# Antibody Fv design against an NlpC/P60 domain-containing protein

Target, an NlpC/P60 domain-containing protein from Bacteroidota: MDCSGFTQQVARLVGIVLPRDASQQIEKGTEIGFLAEAKVSDLAFFDNEEGRITHTGVLLGNDKIIHSSGKVRIDRIDQQGIFNQELQKYTHRLRVLKNIVG

Starting Fv, with heavy (HC) and light (LC) chains each numbered sequentially: VH: EVQLVQSGAEVKKPGESLKISCKGSGYTFTDYYIAWVRQMPGKGLEWMGMIFPGESNGRYSPSFQGQVTISADKSITTAYLQWSSLKASDTAMYYCARENRDAPPALAYWGQGTLVTVSS VL: DIVMTQTPLSSPVTLGQPASISCRSSQSLSAKYGFNYLSWLQQRPGQPPRLLIYKASTRASGVPDRFSGSGAGTDFTLKISRVEAEDVGVYYCMQTFRSPITFGGGTKVEIK

In silico complex, binder last:
Amino acid sequence: MDCSGFTQQVARLVGIVLPRDASQQIEKGTEIGFLAEAKVSDLAFFDNEEGRITHTGVLLGNDKIIHSSGKVRIDRIDQQGIFNQELQKYTHRLRVLKNIVG
Amino acid sequence: EVQLVQSGAEVKKPGESLKISCKGSGYTFTDYYIAWVRQMPGKGLEWMGMIFPGESNGRYSPSFQGQVTISADKSITTAYLQWSSLKASDTAMYYCARENRDAPPALAYWGQGTLVTVSS
Amino acid sequence: DIVMTQTPLSSPVTLGQPASISCRSSQSLSAKYGFNYLSWLQQRPGQPPRLLIYKASTRASGVPDRFSGSGAGTDFTLKISRVEAEDVGVYYCMQTFRSPITFGGGTKVEIK
Repeated sequence: MDCSGFTQQVARLVGIVLPRDASQQIEKGTEIGFLAEAKVSDLAFFDNEEGRITHTGVLLGNDKIIHSSGKVRIDRIDQQGIFNQELQKYTHRLRVLKNIVG
Repeated sequence: EVQLVQSGAEVKKPGESLKISCKGSGYTFTDYYIAWVRQMPGKGLEWMGMIFPGESNGRYSPSFQGQVTISADKSITTAYLQWSSLKASDTAMYYCARENRDAPPALAYWGQGTLVTVSS
Repeated sequence: DIVMTQTPLSSPVTLGQPASISCRSSQSLSAKYGFNYLSWLQQRPGQPPRLLIYKASTRASGVPDRFSGSGAGTDFTLKISRVEAEDVGVYYCMQTFRSPITFGGGTKVEIK
């Protein structure tokens, strides 16, 4: 299950219909400017160097994100992006945070 | 190279409207927050708010909510700061600044500033 | 709002001597595992602000190594190891952890 399929299924569990692709999902909800103010269930979107949306995940609070990247995993997140502790590097660059639940 | 070029200085009277601009170049305009920062004469810096271009509304400091409008036109890579009715207390230097993606939203690139003078 | 308190307000310094500027925030500027959302800006007379340091201690591109930042949580320091004439100006700390973005009151560095 890819990243946007995962977020789509999570949203369905709370009664929200999201589009299939991350580039469409980013258009939903309300922008959140600061990770410290985001809530559990908010979405994070990530881009590549060309500015295309390539990844998404669900915030768990306490600087954690759950996302499907090779497998469903929980990783550290900050305003720069997802930090993979096993690799000791950022693997995904944060583009924007979105509240979809309201 | 990343550049933010602001519109020229303005001399206005109280009650007049004003829209000042900040044109971004050398980067993908829609990928970064643009902030507006006020500096009153002889004073420090105050963040007014920011916008993620492509969003219809900006995000504002509580001190500026309802006082100004922040907007952007992505087709010409330009952000705007706008007053419907200027006050003498709006006399200040206004900067736009773009975030740094290495530590977002730290303000890494700054425009040259637009001096706004409001006097009768 | 996160209150940023800078000390001193003015730092007259003999050319070639060090300067040290303190910034204290009313709340921690980091999550437990993230970086510190603390930056330092320099504003030379008549110029826009310039980013010197971000993530508390990372120098921005083109910033000389006589500028260094340190600190974590609520207490941060900017040091200039040897003040040069072009270092005259006002220095601001800036937090970007929570809305609204807030700045310290500024520290004027000047040659005495």

All structures and outcomes here were computational predictions of the binding interface, not measurements.

## HC CDR3 and the light-chain loops

Step 1 paired HC Arg101Tyr with LC Tyr33Phe and was disfavored by the calculation. HC Arg101 had formed a salt bridge with target Asp47 and a hydrogen bond to the Leu94 backbone, whereas tyrosine only lay against Glu49 and Arg93. LC Phe33 stayed on target Asp63 and Arg76, reached Lys64 and hydrogen-bonded to Arg76 through its backbone. The lost polar contacts may have outweighed these gains, but neither change was isolated. The starting design remained the parent.

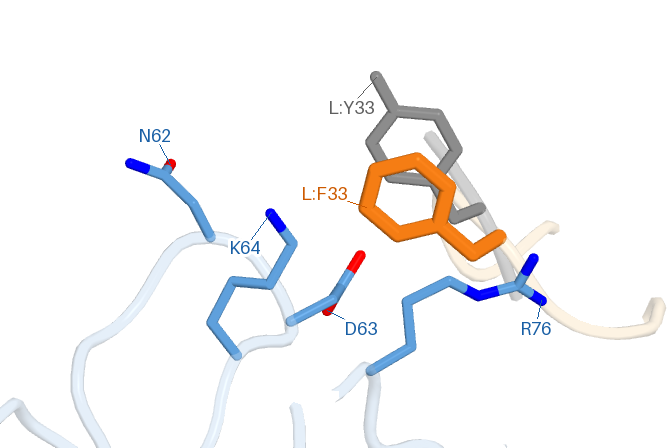
LC Tyr33Phe beside target Asp63, Lys64 and Arg76, with the old side chain gray, the new one orange and target residues blue. Each close-up shows one of several predicted models, with close polar atoms joined by dashes; only those that persist from model to model count as bonds in the text.

In step 2, LC Thr96Phe with LC Ser99Ile was expected to reduce affinity sharply. LC Ser99 had rested on target Phe34 and made a backbone hydrogen bond to Glu37, while LC Thr96 only grazed Phe34. The variant could not be placed reliably on the target, so crowding by the larger side chains was only a possible explanation.

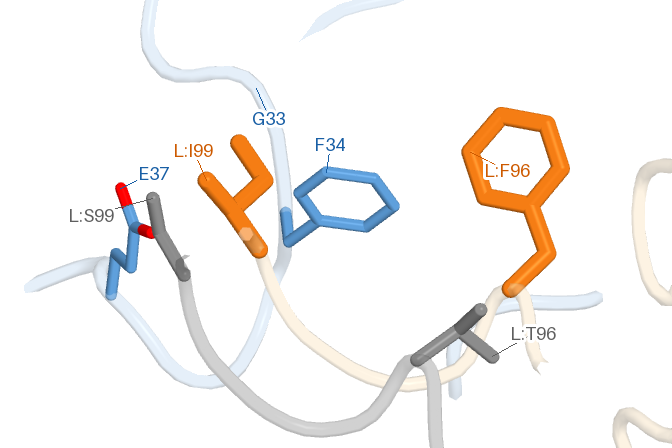
LC Ser99Ile and LC Thr96Phe near target Gly33, Phe34 and Glu37.

LC Tyr33Asp, step 3, was strongly disfavored. The tyrosine ring had covered target Asp63 and Arg76, and no dependable binding mode emerged without it. Aspartate presumably gave up that packing while bringing negative charge near target Asp63 and Asp78.

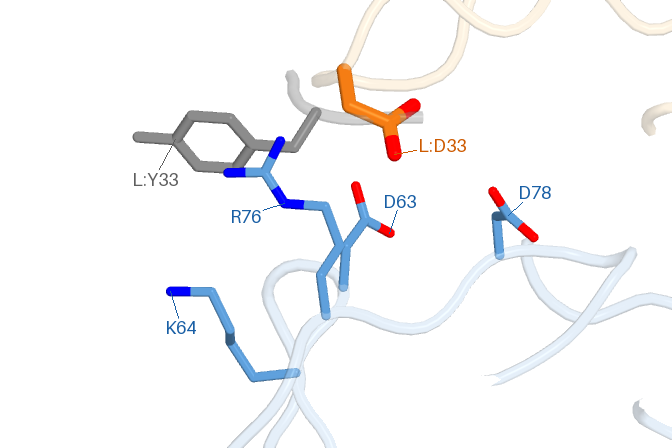
LC Tyr33Asp with target Asp63, Arg76 and Asp78.

Step 4 made LC Arg98Gln, and a large drop in affinity was expected. The arginine had leaned on target Ala36 and hydrogen-bonded to its backbone. The shorter, neutral glutamine may have been unable to do the same, though the modelled complex was too uncertain to show this.

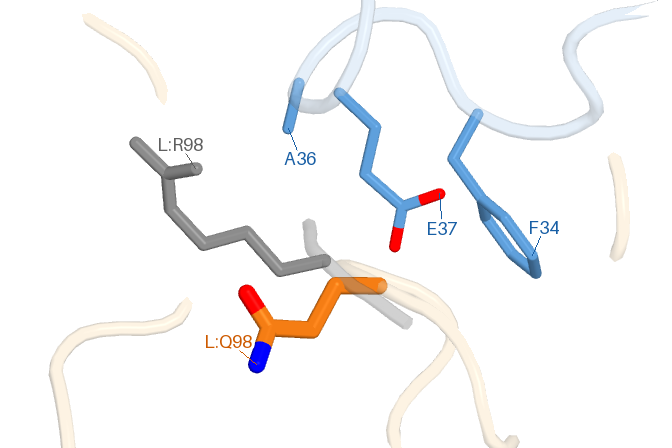
LC Arg98Gln near target Phe34, Ala36 and Glu37.

Step 5 tried LC Phe35Ser, which the calculation disfavored. Phenylalanine had sat against target Asp78, while serine found no consistent partner, suggesting that it was too small or polar for the site. The parent was still the starting design.

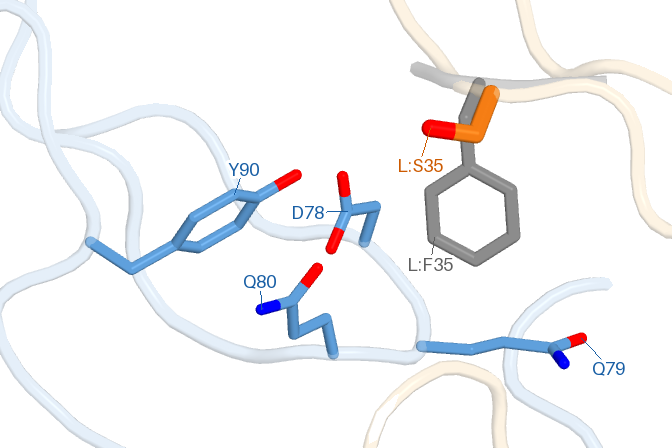
LC Phe35Ser beside target Asp78, Gln80 and Tyr90.

## HC CDR3 and the surface around target Phe34 and Gln79

Step 6 combined HC Pro104Arg and HC Pro105His and was expected to enhance affinity. HC Pro104 had touched target Gln79 and Gln80, and HC Pro105 had touched Phe34. The new arginine hydrogen-bonded to target Gln79 and the backbones of Gly33 and Arg95, and lay along Leu94. The histidine kept the Phe34 contact and also bonded to the Gly33 backbone. Nearby, HC Asp102 gained a salt bridge with target Arg93, although HC Arg101 and LC Arg98 lost their bonds to target Leu94 and Ala36, respectively.

Proline cannot donate hydrogen bonds, so the pair plausibly helped by supplying donors to exposed backbone carbonyls. Both changes were carried forward.

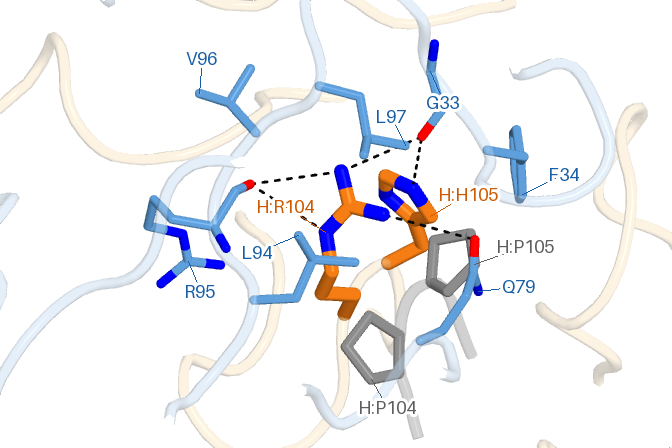
HC Pro104Arg and HC Pro105His with target Gly33, Phe34, Gln79, Leu94 and Arg95.

HC Arg101Tyr, alone in step 7, was disfavored. Tyrosine hydrogen-bonded to the backbones of target Asn48 and Glu49 and removed a positive charge from beside Arg93, but it gave up the Asp47 salt bridge. This acidic stretch seemed to suit arginine better despite the neighboring like charge.

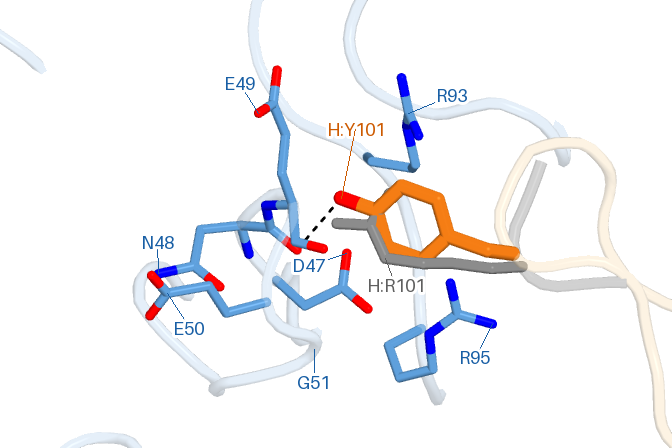
HC Arg101Tyr among target Asp47, Asn48, Glu49 and Arg93.

Step 8 brought HC Glu55Asp, HC His105Tyr, LC Tyr37Ser and LC Ile101Thr, together expected to reduce affinity. HC Asp55 kept the salt bridge to target Lys98 but sat close to the like-charged Glu31, and HC Tyr105 preserved the contacts with target Gly33 and Phe34. LC Ser37 lost the tyrosine's hydrogen bonds to the target Gln79 and Gln80 backbones and most of its packing, while LC Thr101 scarcely reached target Phe34. The smaller LC side chains were a plausible cause, though not a separable one.

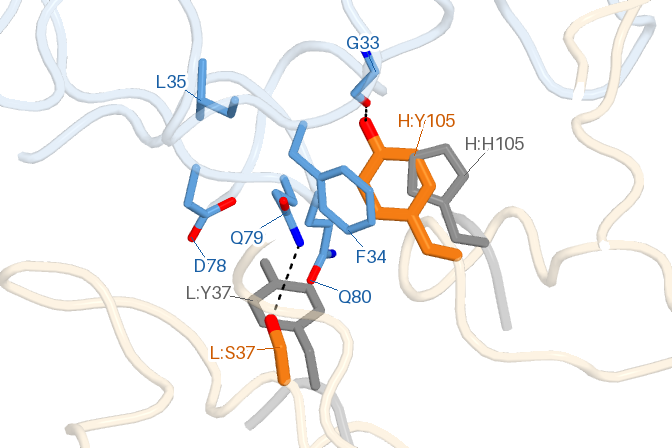
HC His105Tyr and LC Tyr37Ser near target Gly33, Phe34, Gln79 and Gln80.

With HC Phe52Tyr, HC Glu55Arg, HC Arg101Asp and LC Tyr37Lys, step 9 was heavily disfavored. In the parent, HC Glu55 paired with target Lys98 and HC Arg101 with target Asp47, so both charge reversals risked repulsion. The rings lying on target Val96 and Gln79 were also altered or removed. No trustworthy complex was obtained to distinguish these effects.

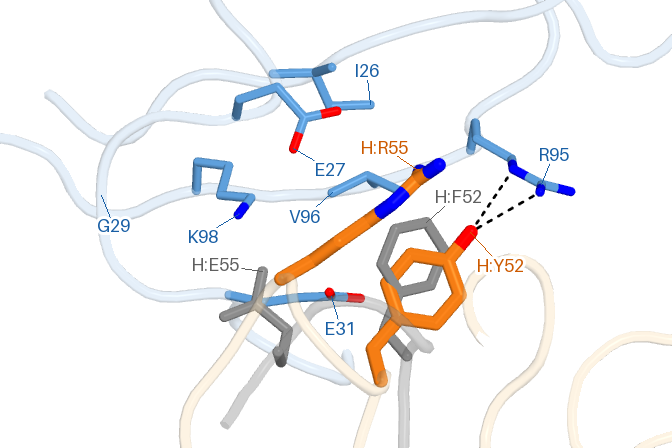
HC Phe52Tyr and HC Glu55Arg with target Glu31, Val96 and Lys98.

Step 10, HC Arg104Glu, was expected to reduce affinity greatly. The hydrogen bonds to target Gly33, Gln79 and Arg95 disappeared, and glutamate merely brushed Gln79 and Gln80. A carboxylate cannot donate to backbone carbonyls, which probably explained much of the loss.

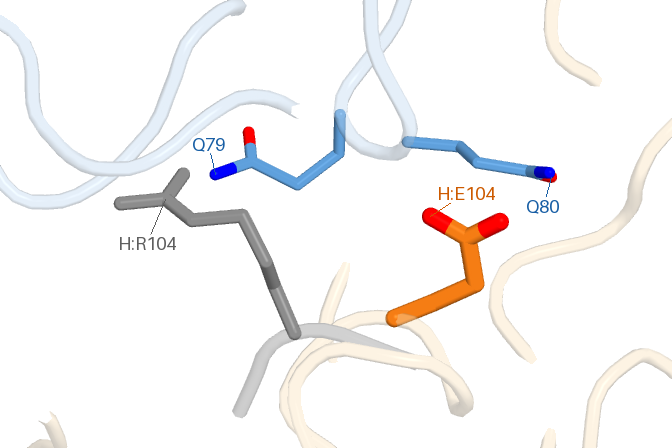
HC Arg104Glu near target Gln79 and Gln80, with the old binder overlaid on the new pose.

## The light-chain loops and the heavy-chain flank

Step 11 introduced HC His105Val, LC Tyr33Phe, LC Phe35Ile and LC Phe97Tyr, leaving expected affinity about the same. HC Val105 still touched target Phe34 but lost the Gly33 hydrogen bond. LC Phe33 added target Asp63 and Lys64 to its Arg76 contact, LC Ile35 met Asp78 instead of Gln80 and Tyr90, and LC Tyr97 reached Ala36. Gains and losses may have cancelled, and the parent was retained.

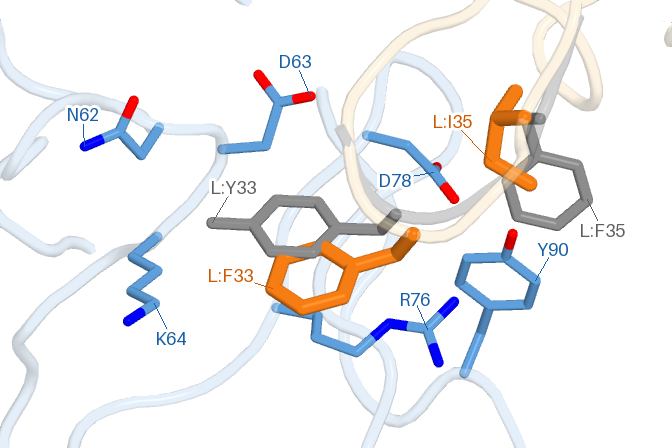
LC Tyr33Phe and LC Phe35Ile near target Asp63, Arg76 and Asp78, with the old binder overlaid on the new pose.

In step 12, LC Tyr37Phe was favored by the calculation and entered the parent. Removing the hydroxyl ended the hydrogen bonds to the target Gln79 and Gln80 backbones, yet the ring now rested on both residues. Elsewhere, HC Phe52 reached target Ile26 and the HC Arg101 backbone bonded to target Arg95, while LC Lys55 lost its bond to Gln80. The ring apparently mattered more than the hydroxyl, whose removal may have let the interface settle differently.

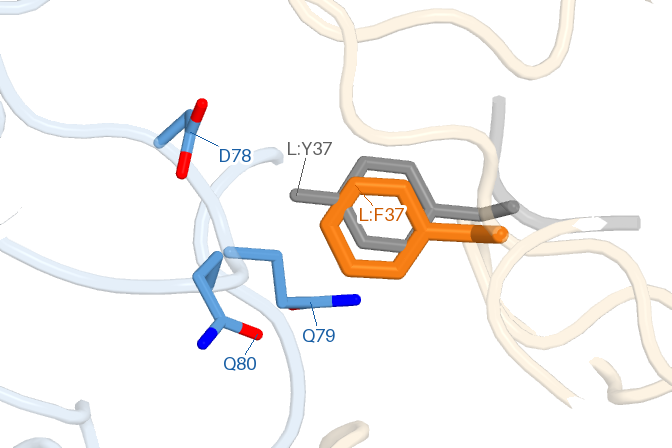
LC Tyr37Phe beside target Asp78, Gln79 and Gln80.

Step 13 joined HC Tyr32Leu, HC Glu55Asp, LC Tyr33Phe and LC Phe35Val, and the set was expected to enhance affinity. LC Phe33 gave up a hydrogen bond to target Gln85 but extended its packing from Arg76, Phe83 and Gln85 to Asp78 and Tyr90, and its backbone bonded to Asp78. LC Val35 kept the contacts with target Gln80 and Tyr90, and LC Lys32 gained a salt bridge with target Asp63.

HC Leu32 stayed on target Arg95, and HC Asp55 held target Lys98 while adding a hydrogen bond to the Glu31 backbone. HC Arg101 lost its Asp47 salt bridge, which was evidently dispensable in this setting. The smaller valine may have let LC CDR1 fit more closely, but no single change could be credited. All four passed into the parent.

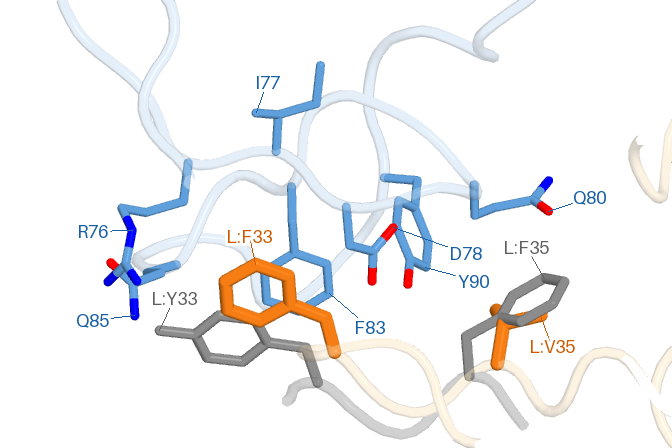
LC Tyr33Phe and LC Phe35Val with target Arg76, Asp78, Phe83, Gln85 and Tyr90.

Step 14 restored two starting residues through HC Arg104Pro and LC Phe33Tyr, and the calculation disfavored it. Proline lost the hydrogen bond to target Gly33 and made only glancing contact with Leu94. LC Tyr33 kept just target Arg76 and Phe83. HC Arg101 regained its bridge to target Asp47, but this apparently did not offset the thinner contacts at both changed sites.

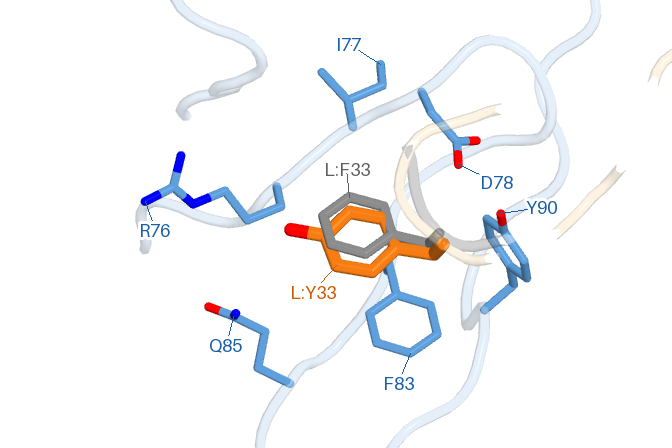
LC Phe33Tyr beside target Arg76, Asp78, Phe83 and Tyr90.

## LC CDR3, HC CDR1 and HC CDR2

LC Phe97Tyr, step 15, was neither favored nor disfavored and was not kept. Either ring lay against target Gln79. The variant lacked the parent's backbone hydrogen bond to that residue, and the contacts did not explain why this cost so little.

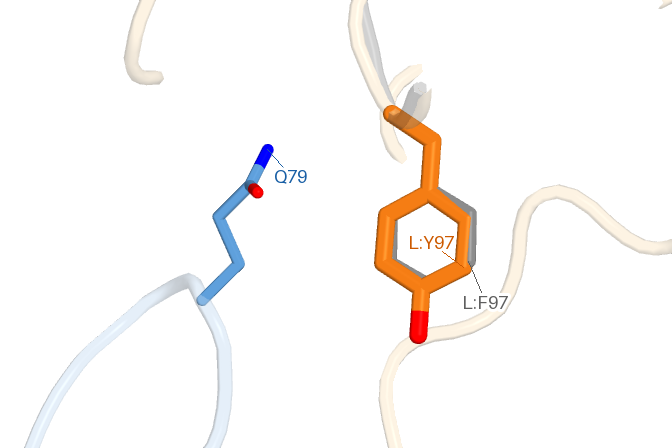
LC Phe97Tyr next to target Gln79.

After HC Asp31Asn and HC Phe52Tyr in step 16, expected affinity was essentially unchanged. HC Asn31 hydrogen-bonded to the backbone of target Gly51, which aspartate had hardly reached. HC Tyr52 stayed on target Glu31 and Val96 but left Lys98. The trade appeared even, and the parent stood.

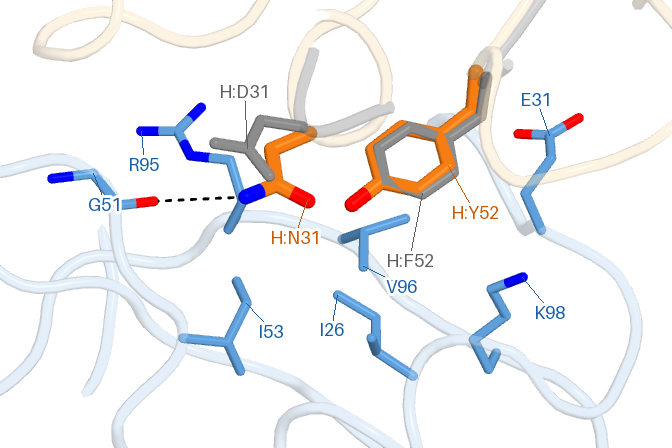
HC Phe52Tyr and HC Asp31Asn with target Glu31, Gly51, Val96 and Lys98.

## The whole interface

The best design came from step 13: VH: EVQLVQSGAEVKKPGESLKISCKGSGYTFTDLYIAWVRQMPGKGLEWMGMIFPGDSNGRYSPSFQGQVTISADKSITTAYLQWSSLKASDTAMYYCARENRDARHALAYWGQGTLVTVSS VL: DIVMTQTPLSSPVTLGQPASISCRSSQSLSAKFGVNFLSWLQQRPGQPPRLLIYKASTRASGVPDRFSGSGAGTDFTLKISRVEAEDVGVYYCMQTFRSPITFGGGTKVEIK

It carried HC Tyr32Leu, Glu55Asp, Pro104Arg and Pro105His, with LC Tyr33Phe, Phe35Val and Tyr37Phe. The calculation strongly favored it over the start, and its interface was predicted with confidence.

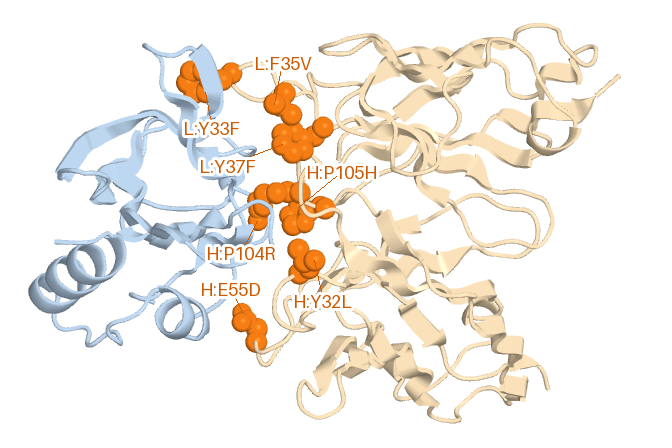
The final complex, with the target pale blue, the binder pale orange and side chains that differ from the start as orange spheres.

At the center, the predictions favored hydrogen-bond donors facing the target Gly33 backbone, especially HC Arg104, with less certain support for HC His105. HC Met50, HC His105, LC Ser99 and LC Ile101 surrounded target Phe34. On the flank, they favored keeping an acid at HC 55 opposite target Lys98 and arginine at HC 101, while HC Tyr33 and Arg59 engaged target Glu31.

In LC CDR1, they favored nonpolar packing: a ring at LC 33 against target Arg76, Phe83 and Tyr90, a hydrophobic side chain at LC 35, where valine sufficed, and phenylalanine at LC 37 over target Gln79 and Gln80.

They disfavored acids at HC 104 or LC 33, tyrosine at HC 101, serine at LC 35 and glutamine at LC 98. Added bulk at LC 96 and 99, small polar residues at LC 37 and 101, and charge reversals at HC 55 and 101 were also disfavored, though these were tried only in combination.